Biochemist: The most distinctive residue at this site is the glycine that ends the target's flexible tail. The target is the molybdopterin synthase sulfur carrier subunit from an unclassified Marinobacterium.

Its sequence is: MLKIVYFASLKDRIGRSEESIDLPEGISSVDSLIDHLSTMHGEEWSSTINGSTVLVAVNHEMSDRSAPIKEGDEVAFFPPVTGG

The starting antibody Fv is: VH: DVQLQESGPSLVKPSQTLSLTCSVTGDSVENDQWSWIRKFPGNRLEYMGYVLPGDYLFYNPSLKSRISITRDTSKNQYYLDLNSVTTEDTATYYCANPNKDYWGQGTLVTVSA VL: DIVLTQSPATLSVTPGNSVSLSCRASQSIDNVLHWYQQKSHESPRLLIKFATESLSGIPSRFSGSGSGTDFTLSINSVETEDFGMYFCQQSYTSLFTFGGGTKLEIK

This is the structural model for those sequences.
Amino acid sequence: MLKIVYFASLKDRIGRSEESIDLPEGISSVDSLIDHLSTMHGEEWSSTINGSTVLVAVNHEMSDRSAPIKEGDEVAFFPPVTGG
Amino acid sequence: DVQLQESGPSLVKPSQTLSLTCSVTGDSVENDQWSWIRKFPGNRLEYMGYVLPGDYLFYNPSLKSRISITRDTSKNQYYLDLNSVTTEDTATYYCANPNKDYWGQGTLVTVSA
Amino acid sequence: DIVLTQSPATLSVTPGNSVSLSCRASQSIDNVLHWYQQKSHESPRLLIKFATESLSGIPSRFSGSGSGTDFTLSINSVETEDFGMYFCQQSYTSLFTFGGGTKLEIK
Repeated sequence: MLKIVYFASLKDRIGRSEESIDLPEGISSVDSLIDHLSTMHGEEWSSTINGSTVLVAVNHEMSDRSAPIKEGDEVAFFPPVTGG
Repeated sequence: DVQLQESGPSLVKPSQTLSLTCSVTGDSVENDQWSWIRKFPGNRLEYMGYVLPGDYLFYNPSLKSRISITRDTSKNQYYLDLNSVTTEDTATYYCANPNKDYWGQGTLVTVSA
Repeated sequence: DIVLTQSPATLSVTPGNSVSLSCRASQSIDNVLHWYQQKSHESPRLLIKFATESLSGIPSRFSGSGSGTDFTLSINSVETEDFGMYFCQQSYTSLFTFGGGTKLEIK
């Protein structure tokens, strides 16, 4: 199981704060996970995550979309922030 | 009203650990982004790191072996530890929640023998 | 790392005139570019977020434009209280970076 967490405005727009999936073979990066989730959840999910620049984290460390992932990992999505 | 205030030493010797506290009133450190930012002589700003809800952390790679950011929600404080400082770490240190445009007044820390 | 290059480094202006400050990113950062003002002996203040969105309480003479790699902060009819440092900052990646700043000073 891979855990996916949505923060702030993303959870409202997605309609849930988290989900878990079995990670398909051949999906090994955040980028490939996003492509998979886009197919699984459809256009509205895809436009939410891909239609704006979101920040990602893997296992509680902020990262980027090229970051590797594996079964048992946690991936979090944050809406664009000022950086603040 | 929200206030952030940095506290800690103004003078640190090379090789020591710089430890700063940000005390927050009027908002909770548990939510949103809480950051440490420093300004070097010559007006260069550097984002050192931040913590997000759920204890998600970022450390600037240039500092990753030396930096630690933690928080204590019961005291409503968050902290910066920077190990093995050199004179190049002399700067004004700010705690901030830039999403809400909350900043401390900044504290000058001088690293000198 | 995403490098933000601000130009000019110093901009001298007579109050009442208008100016534009440039920030150029080393790669596309969409609209994820923010503008801060920092006056002497003060903390930074956020003026514009996401390239064009003014914060509440920011004078209307400040406006932001641009996307991708080229961004501009415009100040119409500069006032004496506007003099100080201006920084752009990106949060497109998790490593947030600042530009080197533009000093706005009286001519």

Antibody residues take the prefix H: or L:, target residues take none, and numbering is sequential along each chain. How do the two meet?

Structural biologist: Every structure here, and every gain, loss or neutral effect, is a computational estimate rather than a measurement. CDR-H2 covers the surface around F7, H60, M62 and F78. The tail, P80 to G84, lies between the two chains, and the light chain also reaches T53. Each step is compared with the parent, the best design so far.

Biochemist: What does the first substitution, L:D30R in CDR-L1, do?

Structural biologist: The predicted effect is neutral. The aspartate hydrogen-bonds to T53, whereas the arginine only brushes N50, S52 and T53. That bond seems dispensable here, and the parent stays.

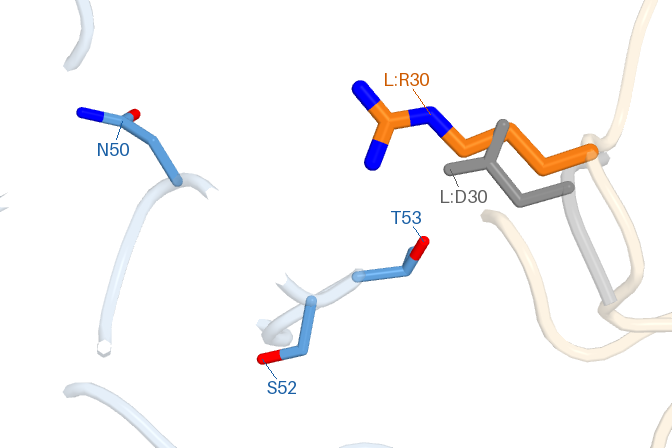
L:D30R near N50, S52 and T53, with the old side chain gray, the new one orange and target residues blue. Only one of the repeated predictions is pictured each time, with dashes for its possible hydrogen bonds; the description keeps to bonds found in a majority of the models.

Biochemist: What about H:Q33H in CDR-H1 with L:F50T in CDR-L2?

Structural biologist: The pair is expected to hurt. Histidine trades the glutamine's hydrogen bond to the G83 backbone for contact with V81. Threonine loses the phenylalanine's packing against P80 and V81 and just grazes G83. Framework residue H:Y47 also releases G83 and G84. The tail may sit less well, but neither substitution can be singled out.

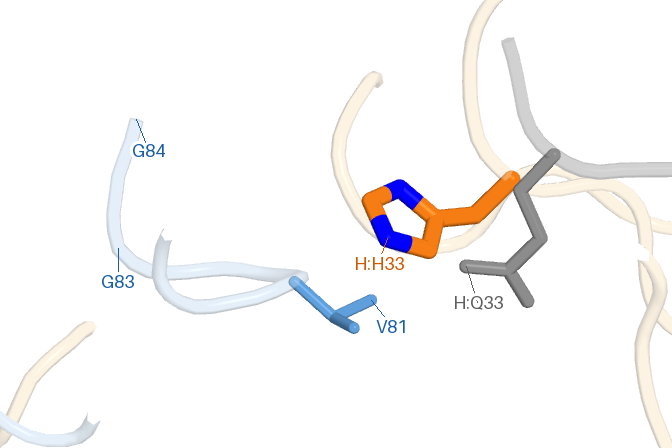
H:Q33H with V81, G83 and G84.

Biochemist: And H:N99D in CDR-H3, together with L:D30R?

Structural biologist: No real change is predicted. Aspartate keeps the asparagine's bond to the T82 backbone, loses the one to its side chain and rests against V81. L:R30 again only skims the stretch from N50 to T53. Neither is kept.

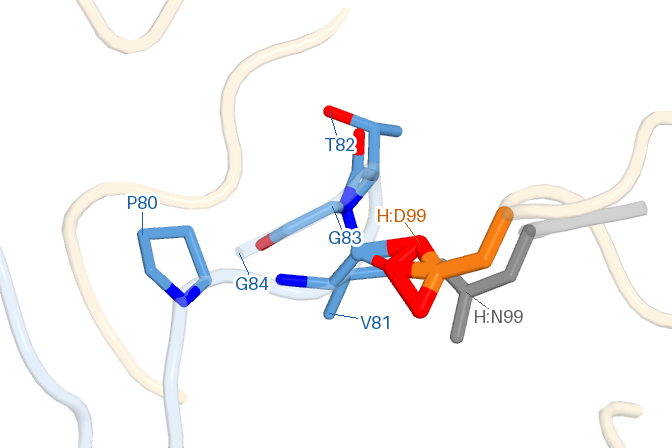
H:N99D beside the tail, P80 to G84.

Biochemist: Next comes H:Y56W in CDR-H2, with H:N99R.

Structural biologist: The predicted effect is strongly negative. In the parent, H:Y56 nestles among F7, A57, H60, A76 and F78 and hydrogen-bonds to E74, while H:N99 binds T82. The variant cannot be placed reliably on the target. Both replacements are bulkier, so crowding is plausible at either site.

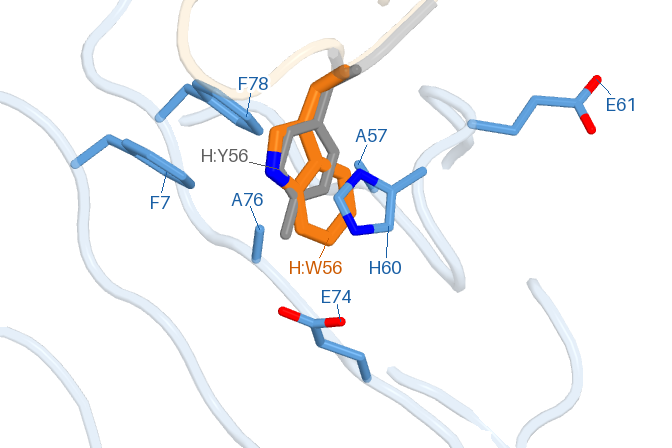
H:Y56W with F7, A57, H60, E74, A76 and F78.

Biochemist: How does L:D30E fare with L:F50M?

Structural biologist: This step is expected to hurt. Glutamate loses the T53 bond and hardly reaches S52. Methionine makes no lasting contact where the ring met P80 and V81. H:Y47 lets go of the tail, and new tail contacts from H:Q33, H:N99 and L:K49 apparently do not compensate.

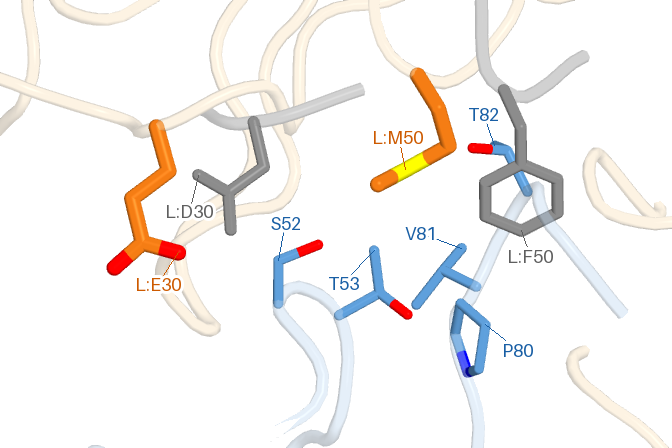
L:F50M and L:D30E with S52, T53, P80, V81 and T82.

Biochemist: Does H:P53V in CDR-H2 matter?

Structural biologist: It is expected to make little difference. Proline and valine both lie against F7, so either small nonpolar side chain seems to serve. The parent keeps proline.

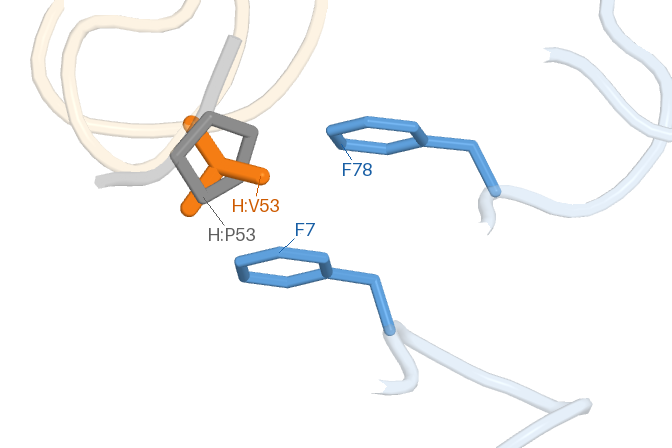
H:P53V with F7 and F78.

Biochemist: And H:Y50S, in the same loop?

Structural biologist: That is expected to hurt badly. The tyrosine presses against M62, and with serine no dependable model of the complex emerges. Aromatic rings make good partners for methionine, and removing this one probably leaves a gap.

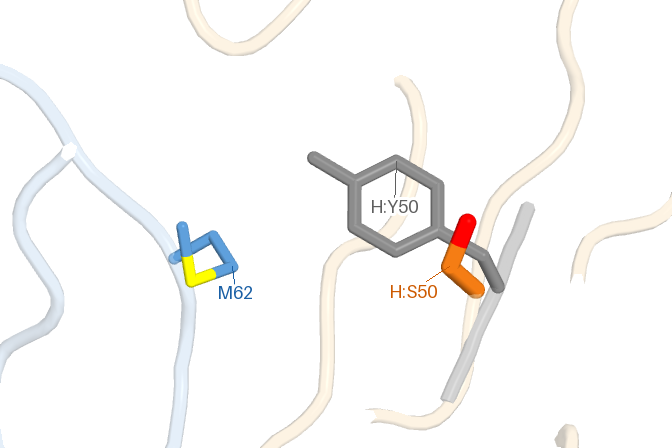
H:Y50S with M62.

Biochemist: What happens with H:L57D in CDR-H2 plus L:F50Y?

Structural biologist: The predicted effect is negative. H:L57 forms backbone-to-backbone hydrogen bonds with H60 and M62, but aspartate retains only a faint touch on M62, suggesting that a side chain can unsettle backbone pairing. L:Y50 keeps P80 and swaps V81 for T82 and G83. H:N99 gains bonding to the V81 backbone, while H:Y47 loses the tail. Either substitution could be responsible.

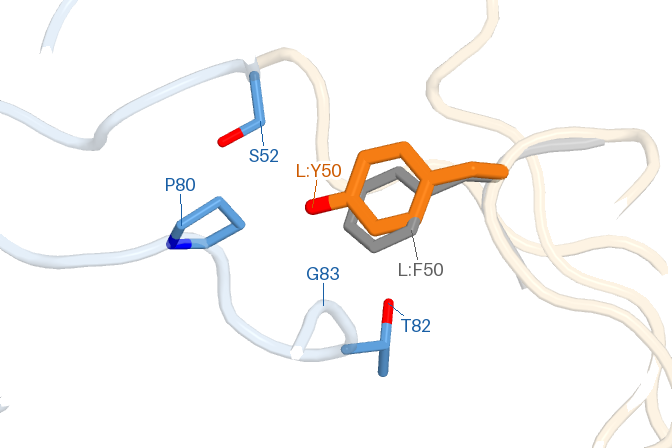
L:F50Y with S52, P80, T82 and G83, the old binder laid onto the new pose.

Biochemist: What of L:F96L in CDR-L3?

Structural biologist: It comes out about even in the predictions. Phenylalanine contacts L55, V81 and G83, and leucine keeps only V81. New packing, from H:Q33 and H:Y50 to V81 and from L:V32 to P80, may make up the difference. H:Y47 loses the tail here too, so that loss need not be costly. The parent stays.

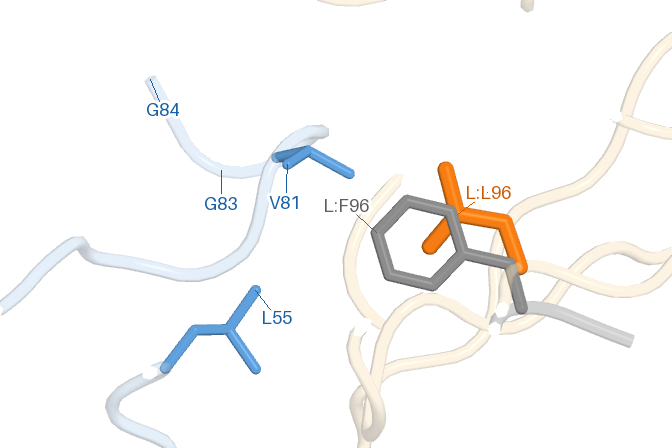
L:F96L with L55, V81, G83 and G84.

Biochemist: And L:Y92H, also in CDR-L3?

Structural biologist: It is expected to help. Tyrosine simply leans against T53, whereas histidine hydrogen-bonds to it. A compact polar ring probably suits the threonine's hydroxyl better. Although H:P53 loses contact with F7, this design becomes the parent.

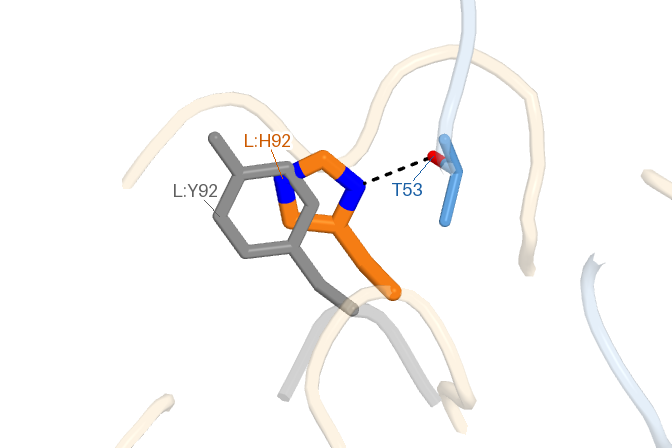
L:Y92H with T53.

Biochemist: On that parent, what do H:Y56T and L:D30E do?

Structural biologist: Their predicted effect is negative. Threonine keeps H60 and F78 and adds M62, but gives up F7, A57, A76 and the E74 bond. It is probably too short for the tyrosine's niche, though H:P53 regains F7. Glutamate may share the blame, since it loses the bonds L:D30 now makes to the backbone and side chain of T53.

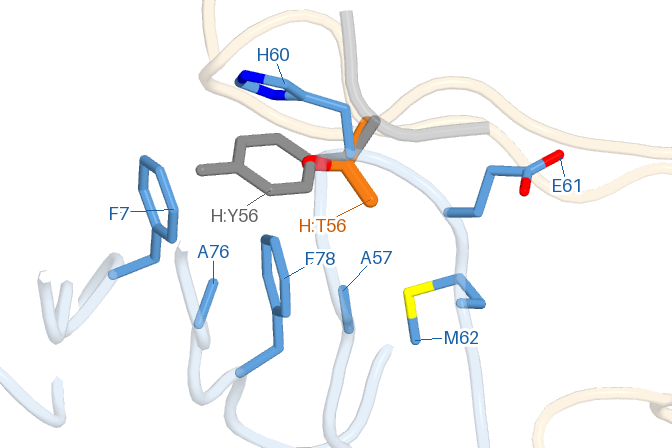
H:Y56T with F7, A57, H60, M62, A76 and F78.

Biochemist: Then H:F58Q in CDR-H2, with L:S94T in CDR-L3?

Structural biologist: Together they are expected to hurt a great deal. Glutamine still meets M62, but without an aromatic face. Threonine keeps M62 and adds L55, yet loses the serine's bond to the S63 backbone. Elsewhere, L:D30 loses a bond to T53 and the H:P98 backbone gains one to T82. These shifts do not fully explain so large a drop.

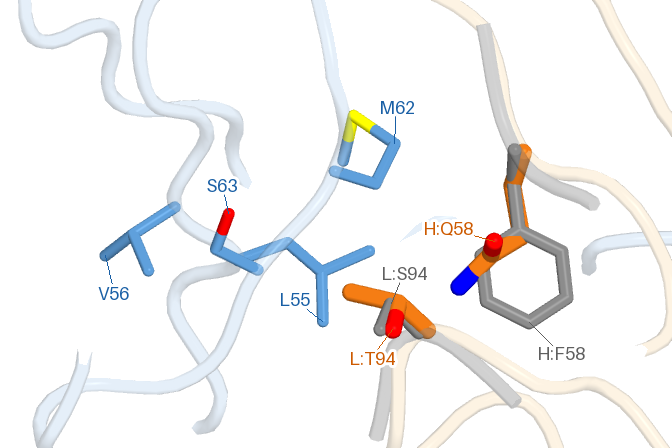
L:S94T and H:F58Q with L55, V56, M62 and S63.

Biochemist: And H:F58I alone?

Structural biologist: Again the predicted effect is strongly negative. Phenylalanine lies against M62, while the isoleucine variant has no trustworthy placement. Being hydrophobic appears insufficient. The flat ring probably matters, which would also fit the glutamine result.

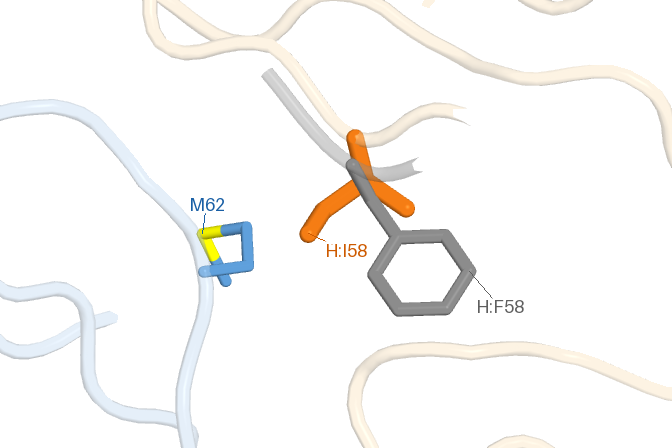
H:F58I with M62.

Biochemist: How about L:Q89N in CDR-L3?

Structural biologist: The expected effect is neutral. The glutamine bonds to the T82 backbone in the starting design, but only grazes T82 in this parent. The shorter asparagine makes no persistent contact, so there seems little to lose. Glutamine stays.

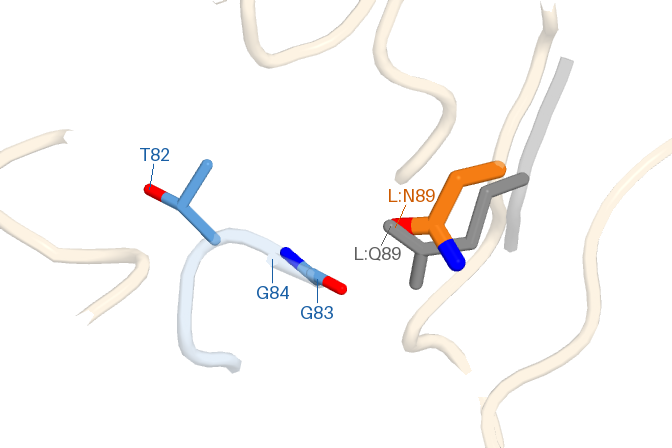
L:Q89N with T82, G83 and G84.

Biochemist: What about H:G54M in CDR-H2 with L:H92R?

Structural biologist: They are expected to hurt. Methionine preserves the glycine's backbone bond to H60 and adds contact with F7. Arginine abandons the histidine's T53 bond and scarcely touches L55. L:D30 also loses a bond to T53, while the H:P98 backbone gains one to T82. A looser hold on T53 is a plausible cause, though replacing glycine could also strain the loop.

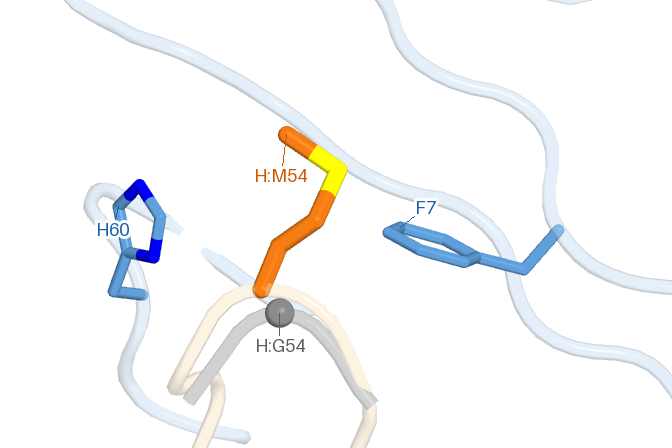
H:G54M with F7 and H60.

Biochemist: And H:N99Q combined with L:D30R?

Structural biologist: The predicted effect is positive, and both are carried forward. Glutamine exchanges the asparagine's bond to the T82 backbone for packing against V81 and T82. Arginine gives up the aspartate's T53 bonds, but now hydrogen-bonds to the backbones of N50 and G51 and lies along S52 and T53. Its long side chain is well suited to reaching backbone carbonyls. Still, L:D30R was neutral before L:H92 was present, and H:N99Q never appears alone, so the credit cannot be divided.

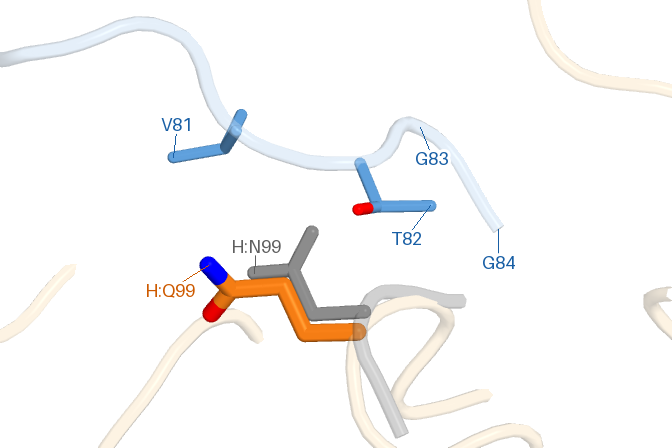
H:N99Q with V81, T82, G83 and G84.

Biochemist: Which design is best overall?

Structural biologist: That last one, carrying L:Y92H, H:N99Q and L:D30R. It is predicted to be far better than the start, with moderate confidence in the modelled interface.

Its sequence is: VH: DVQLQESGPSLVKPSQTLSLTCSVTGDSVENDQWSWIRKFPGNRLEYMGYVLPGDYLFYNPSLKSRISITRDTSKNQYYLDLNSVTTEDTATYYCANPQKDYWGQGTLVTVSA VL: DIVLTQSPATLSVTPGNSVSLSCRASQSIRNVLHWYQQKSHESPRLLIKFATESLSGIPSRFSGSGSGTDFTLSINSVETEDFGMYFCQQSHTSLFTFGGGTKLEIK

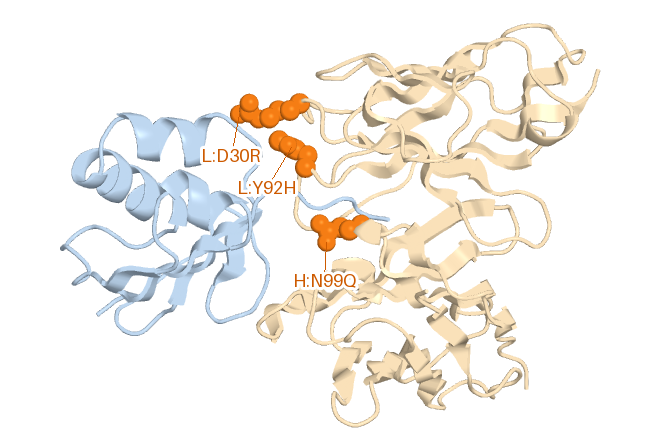
The final complex, with the target pale blue, the binder pale orange and side chains that differ from the start as orange spheres.

Biochemist: So what does this target want from a binder?

Structural biologist: The predictions favor aromatic rings around M62, most clearly at H:Y50 and H:F58, where serine and isoleucine respectively are very costly. They also favor keeping H:Y56 in its niche beside F7 and F78, the H:L57 backbone pairing and the small hydroxyl of L:S94, though that evidence comes from paired substitutions.

Near T53 they favor polar partners: histidine at L:92, and arginine at L:30 when accompanied by glutamine at H:99 along the tail. Phenylalanine at L:50 is worth keeping against P80, since every pair that replaces it is expected to hurt. H:P53, L:Q89 and L:F96 each tolerate a conservative substitution. The main things to avoid are stripping the rings from around M62 and enlarging H:Y56 and H:N99 together to tryptophan and arginine.